Engineer: Which surface of the target does this binder cover? The target is a DUF538 family protein from flowering plants, and the design is a 65-residue minibinder.

Target sequence: MASLTVSTKPATGTGAVSKEREGAEVITGAEACYAHSKEMLKSLGFPGGVMPLRGLEECGLVRETGFVWMRQRAPYEHYFSGTGTRVRYDAEVTAYVEDGRMKRMTGVRSKQVMLWVPIVEMSLDGAARDRIYFKSNVGIGRSFPVAAFADEDDEEEEEGEKKDNAADNDASAGNE

Starting binder: QSLKESQMDFARKMKDILKNGKDPMLEYEELVANALEEWKGKGEDGEKMEKFLIKMLFIFLEANQ

Here is the predicted structure of the unmutated complex.
Amino acid sequence: MASLTVSTKPATGTGAVSKEREGAEVITGAEACYAHSKEMLKSLGFPGGVMPLRGLEECGLVRETGFVWMRQRAPYEHYFSGTGTRVRYDAEVTAYVEDGRMKRMTGVRSKQVMLWVPIVEMSLDGAARDRIYFKSNVGIGRSFPVAAFADEDDEEEEEGEKKDNAADNDASAGNE
Amino acid sequence: QSLKESQMDFARKMKDILKNGKDPMLEYEELVANALEEWKGKGEDGEKMEKFLIKMLFIFLEANQ
């Protein structure tokens, strides 16, 4: 990882150039993508563990529109112990980001009682922005405390800081 | 069975589980699994059924608290 690779062209495997991806900053490599996506999510107010995609081949961000994509070789399933939910990420996840919100999300599903429920938006909720509301494709959703999604790396520094009082559990995308 | 008939049948069975179920979560899980298998790969109608099941899920979870 001598340097981050930034490109304005679409990633391998996406086919023809999409107008949606024009002007994107593109990063390749799992470690660089994980660090970049985690930093991007944190800059929007989300906990670092809310989208734990460590196997990304490529990710991109169009700063003008907020369009993002995160691509991995194959679908990935993660269990969030903090919410007791299993979440499946398609090989490619896309969304539009803005402060406190990731909307028009694709490629994310939460398993709820045998159903894989598409999650299409997550947003910081409440006056203190200390909860995340995860909206399903049918307009109904559920909130979870931000503390439930703390990243393990961030927890290493927690003893001398505020980290949380109740975030014993791993992060969940709230895909319930 | 038509989409509407299946949806009505599902709702009736869900109501029965909520009212009379001995293990509502397990019984509901089986009901959902059967409906998903029945409508798997049915194009637009399958998609409509899936959305219906997701709506019913939230109703069930709230009522079964």

Analyst: It covers a mostly hydrophobic patch of strands and loops, formed by target residues Q112 to V117 and S136 to G141. Every structure and binding effect here comes from computation, with nothing measured.

From the binder's second helix, Y28 and E29 rest on target V113, V32 on L115, and L36 on M114 and L115. From its third helix, L53 meets target L115, I54 meets V117 and V138, and K51 and K55 lie against V138. Binder L57 contacts target Q112, V113 and L115, while binder F58 covers S136, V138, I140 and G141.

Engineer: Call the best design so far the template, with each step made on it and compared against it. Is the E29I variant a weaker or stronger partner for the target?

Analyst: Weaker, the prediction suggests. On the second helix, glutamate lies against target V113, whereas isoleucine meets M114 instead. The edit trades one contact for another, so extra hydrophobicity alone seems insufficient here.

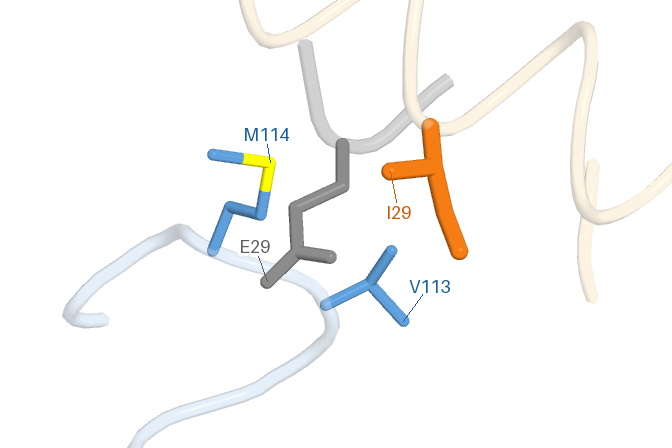
E29I beside target V113 and M114, with the old side chain gray, the new one orange and target residues blue. Here and below, any dashes link polar atoms that lie close in one sampled model; the description keeps to bonds found in a majority of the models.

Engineer: Is binding lower or higher after L53G with L57S?

Analyst: Lower, as modelled. Both third-helix leucines cover target L115, and L57 also reaches Q112 and V113. Glycine only grazes L115, and serine grazes V113 and L115. Binder L61 picks up V113, but that probably cannot replace the lost nonpolar surface. Glycine may also loosen the helix.

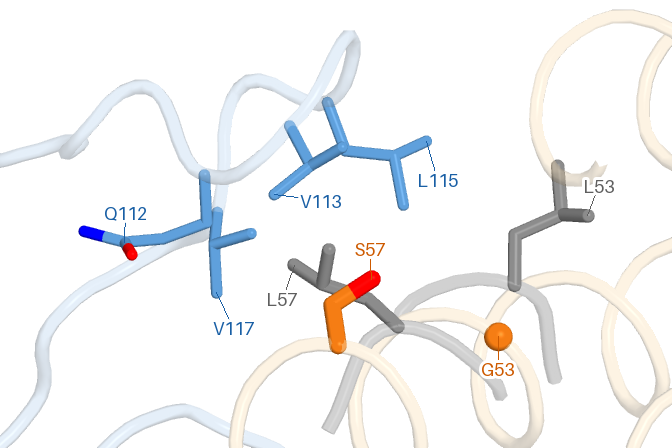
L53G and L57S with target Q112, V113, L115 and V117.

Engineer: If we make I54L and F58D, do we lose affinity?

Analyst: Yes, predicted affinity falls sharply. In the template, these third-helix residues cover target V117 and much of the stretch from S136 to G141. The variant cannot be placed reliably, so its contacts are unknown. Burying aspartate's charge in place of an aromatic ring is a plausible cost, though I54L may contribute.

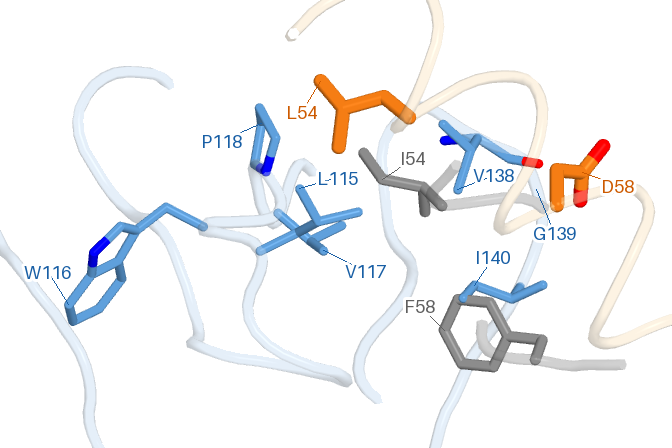
I54L and F58D with target residues including V117, V138 and I140.

Engineer: Explain what L57Y with F58L does to binding.

Analyst: It severely impairs predicted binding. Again there is no trustworthy bound arrangement to inspect. Tyrosine might crowd the space leucine occupies by target Q112, V113 and L115, while leucine at 58 offers less surface than the ring against I140 and G141. Either or both could be responsible.

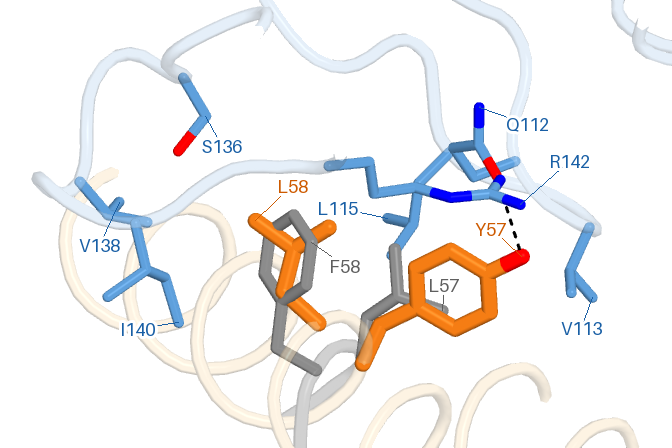
L57Y and F58L with target residues including Q112, V113, L115 and I140.

Engineer: Give me your verdict on E29F with A33D: a help, a hindrance, or neither?

Analyst: A hindrance to computed binding. On the second helix, phenylalanine keeps target V113 and adds M114, and aspartate presses against M114 where alanine hardly reaches it. More contact need not be favorable: a carboxylate beside methionine may shed water without gaining a polar partner.

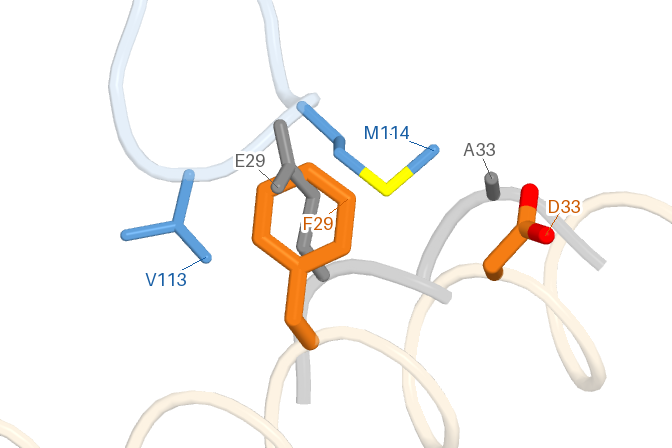
E29F and A33D beside target V113 and M114.

Engineer: Would ordering K55Y give me a better binder than I have now?

Analyst: Yes, a better binder is predicted, and it becomes the template. Lysine on the third helix contacts target V138; tyrosine keeps that contact and extends to I140. Its broad ring probably suits these branched, nonpolar side chains better than a flexible, charged lysine does.

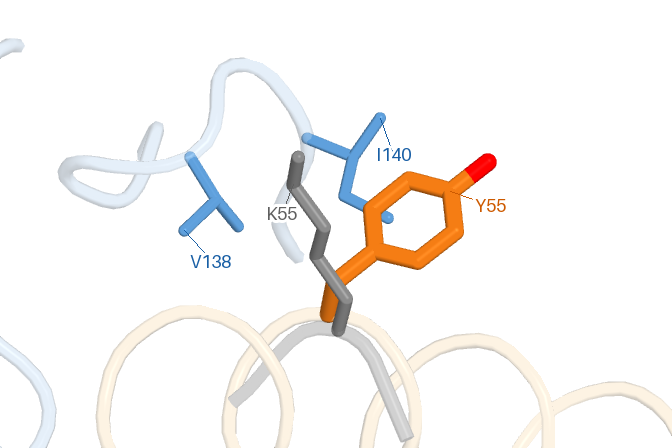
K55Y beside target V138 and I140.

Engineer: Is the E50L variant a weaker or stronger partner?

Analyst: Weaker, it appears from the prediction. This third-helix glutamate only skims target W116, and leucine only skims L115. Binder V32 gains target M114, but binder L53 loses its packing against L115. The edit may disturb its neighbors while contributing little itself.

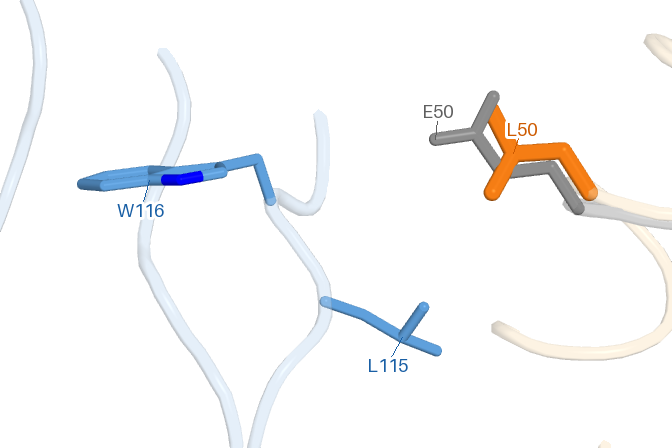
E50L near target L115 and W116.

Engineer: Is binding lower or higher after W39Y with L57V?

Analyst: Higher, as computed, and both edits enter the template. Position 39, on the second helix, has no lasting target contact with either ring. On the third helix, valine retains leucine's contacts with target Q112, V113 and L115, while binder F58 gains Q112 and binder L61 gains V113. The shorter side chain may let its neighbors settle closer, although an indirect effect of W39Y remains possible.

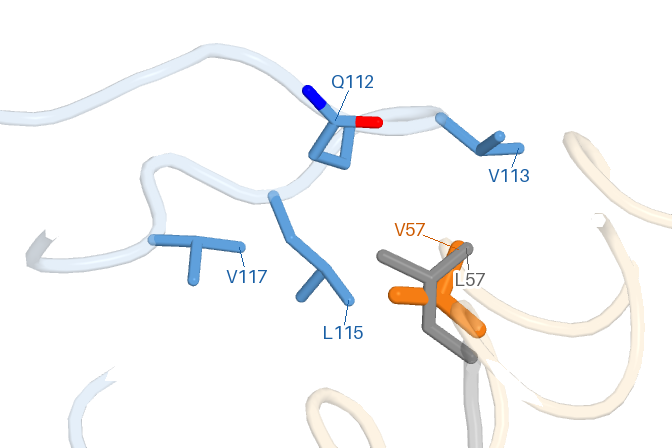
L57V with target Q112, V113, L115 and V117.

Engineer: If we make K22E, do we lose affinity?

Analyst: No, predicted affinity is about the same, and the template stays as it is. Position 22 lies in a binder loop where neither lysine nor glutamate steadily engages the target, which probably explains why reversing the charge matters so little.

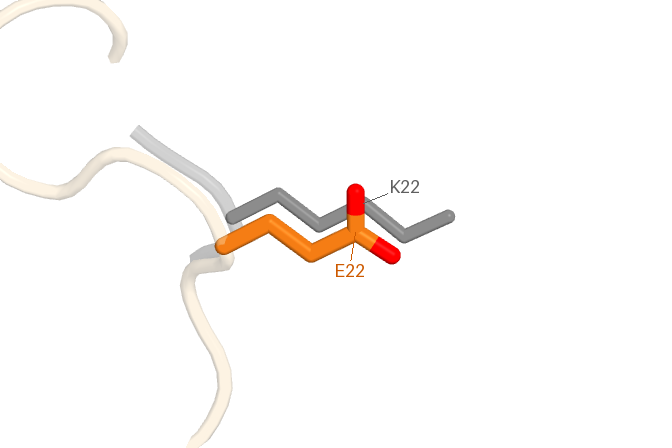
K22E, with no target residue close enough to be drawn.

Engineer: Explain what E29V with F58V does to binding.

Analyst: It greatly impairs modelled binding. Template E29 contacts target V113 and M114, and valine holds neither. F58 by now spans target Q112, V117, S136, I140, G141 and R142, of which valine keeps only R142. The binder also shifts, taking its Y28 off V113 and its V32 and L53 off L115. Losing the ring may remove an anchor, though both edits shed contacts.

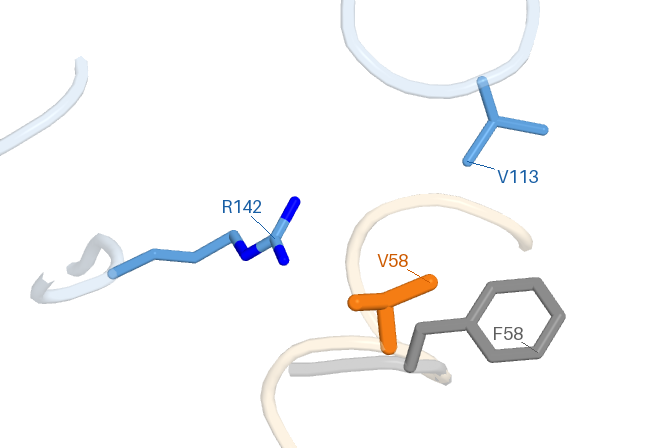
F58V near target V113 and R142, with the old binder laid onto the new pose.

Engineer: What is your verdict on F58S with L61H: help, hindrance, or neither?

Analyst: A major hindrance, by prediction. Serine retains only target I140 from the ring's broad footprint. Further along the third helix, L61 rests on target V113 and R142; histidine gives up V113 but stays against R142 and hydrogen-bonds to it. That bond apparently cannot repay the lost packing.

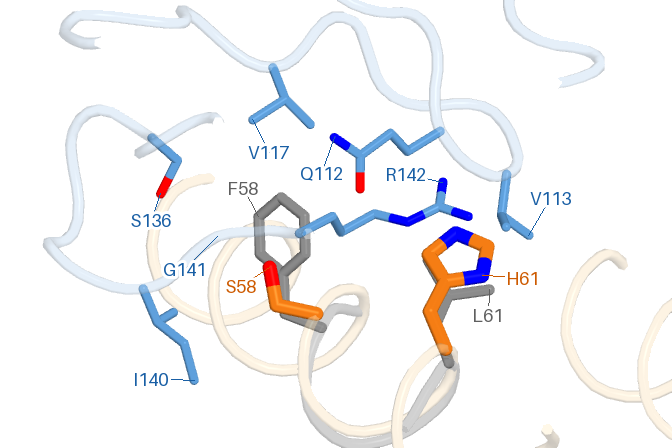
F58S and L61H with target residues including V113, I140 and R142.

Engineer: Would ordering E29R with F58Y give me a better binder?

Analyst: No, an equivalent binder is expected, so neither edit is kept. Arginine holds target M114 but loses V113. Tyrosine preserves the phenylalanine's contacts except Q112, suggesting that an aromatic ring is the useful feature at 58. The two edits could also be offsetting each other.

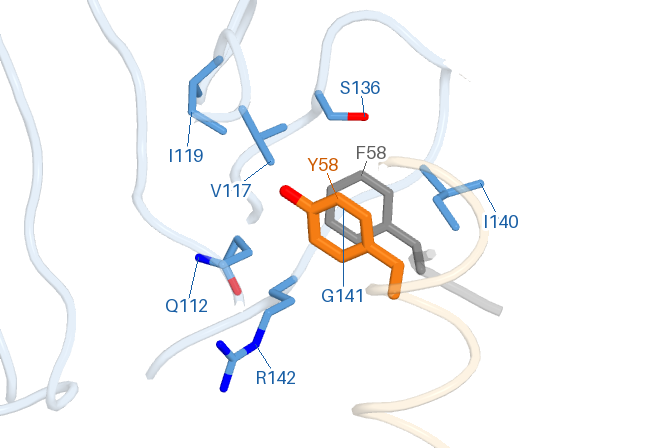
F58Y with target residues including Q112, V117, I140 and R142.

Engineer: Is the I59L variant a weaker or stronger partner?

Analyst: Apparently neither, in the prediction, and the template keeps isoleucine. Both side chains merely brush target I140 from the third helix, so this conservative edit has little contact to alter.

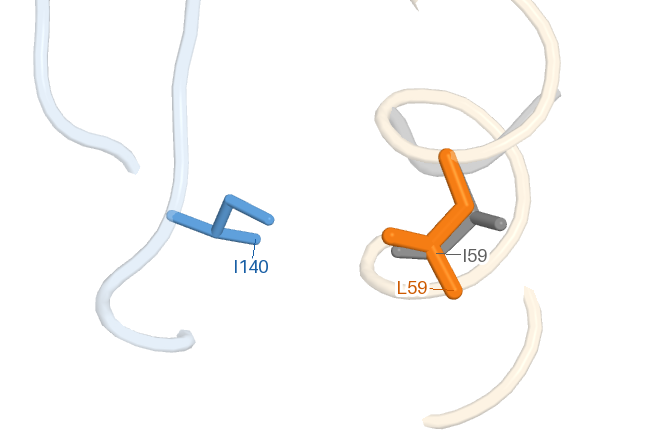
I59L near target I140.

Engineer: Is binding lower or higher after L53F with F58S?

Analyst: Much lower, as modelled. Phenylalanine at 53 meets target L115 just as leucine does, while serine at 58 again keeps only I140. The contacts point to the missing ring at 58 as the likelier cause, and adding a ring at 53 does not rescue it.

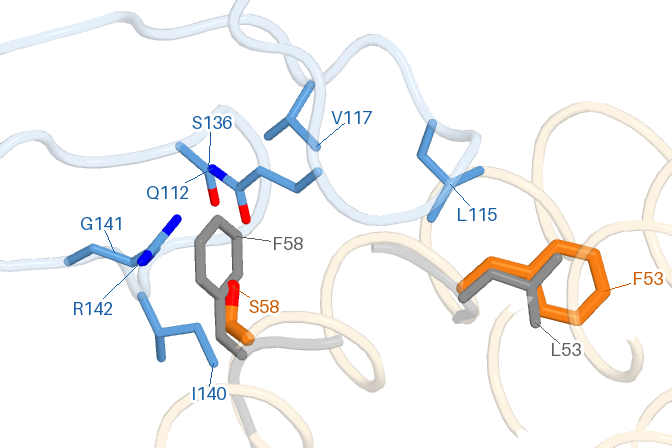
L53F and F58S with target residues including L115, V117 and I140.

Engineer: If we make Y28M and L53M, do we lose affinity?

Analyst: No, we gain predicted affinity, and both edits join the template. Position 28 on the second helix still meets target V113, and 53 on the third still meets L115. Flexible methionines may fit these nonpolar residues more closely, but the unchanged contacts neither explain the gain nor show which edit supplies it.

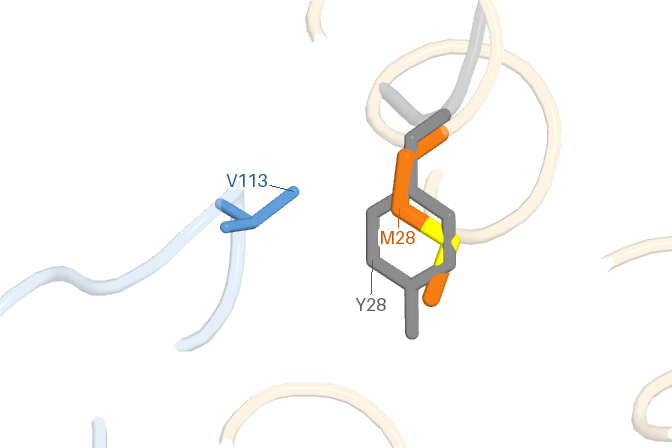
Y28M beside target V113.

Engineer: Explain what V57L with I59W does to binding.

Analyst: It strongly impairs computed binding. Leucine touches the same target Q112, V113 and L115 as valine, and tryptophan loses isoleucine's faint contact with I140. Nearby, binder F58 loses Q112, and binder L61 loses V113 and R142. The longer residue at 57 may prop this part of the helix away from the target.

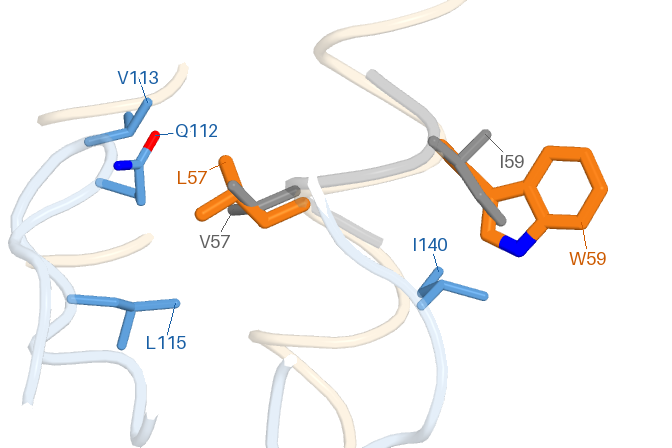
V57L and I59W with target Q112, V113, L115 and I140.

Engineer: And your verdict on V32E with F58N: help, hindrance, or neither?

Analyst: A large hindrance to predicted binding. On the second helix, glutamate keeps valine's contacts with target M114 and L115, adds V113 and hydrogen-bonds to the M114 backbone. Asparagine at 58 forms a hydrogen bond with target Q112 but packs only against I140. The new bonds probably cannot offset losing the ring and placing a charge among nonpolar side chains.

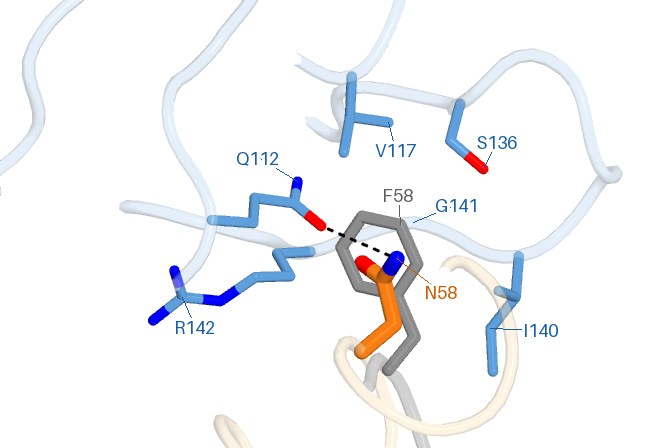
F58N with target residues including Q112, V117, I140 and R142.

Engineer: Would ordering S2T with V57L give me a better binder than I have now?

Analyst: No, a far worse binder is expected. Position 2 sits in a binder loop, with no stable target contact before or after. Leucine at 57 keeps target Q112 and V113 but drops L115, and once more binder F58 loses Q112 and binder L61 loses V113. Similar losses alongside a different companion edit cast suspicion on V57L, although it is never tried alone.

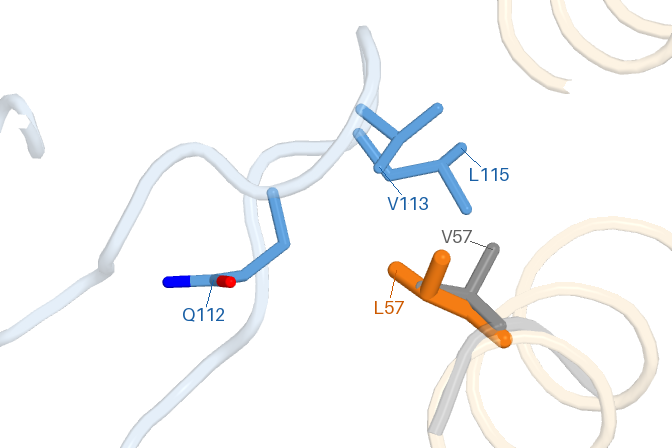
V57L with target Q112, V113 and L115.

Engineer: Which design comes out best overall?

Analyst: The template carrying Y28M, W39Y, L53M, K55Y and L57V. It is predicted to bind far better than the starting design, and its interface is modelled with confidence.

Final binder: QSLKESQMDFARKMKDILKNGKDPMLEMEELVANALEEYKGKGEDGEKMEKFMIYMVFIFLEANQ

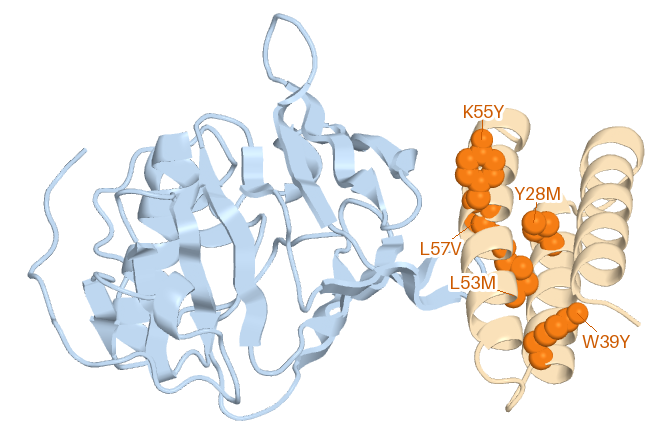
The whole final complex, with the target pale blue, the binder pale orange and the side chains that differ from the start as orange spheres.

Engineer: What does this target want from a binder?

Analyst: The predictions favor closely fitted nonpolar packing from the binder's second and third helices, centered on an aromatic ring at 58. Phenylalanine there spans target Q112, V117, S136 and I140 to R142, and tyrosine appears tolerated. Beside it, they favor compact valine at 57, which may let L61 reach target V113 and R142, and tyrosine at 55 over target V138 and I140. Binder I54 covers target V117 and V138, with K51 also against V138.

Around target V113, M114 and L115, the favored design uses M25, V32 and L36, along with the methionines at 28 and 53 that help as a pair. It keeps glutamate at 29 and 50, since isoleucine at the former and leucine at the latter each lower computed binding.

The predictions argue most against giving up the ring at 58: every such variant fares far worse, although each carries a second edit. They also caution against leucine or anything bulkier at 57, against stripping 53 and 57 down to tiny side chains, and against acidic residues at 32 or 33, again on the evidence of paired edits. In these models, new hydrogen bonds do not make up for lost hydrophobic packing.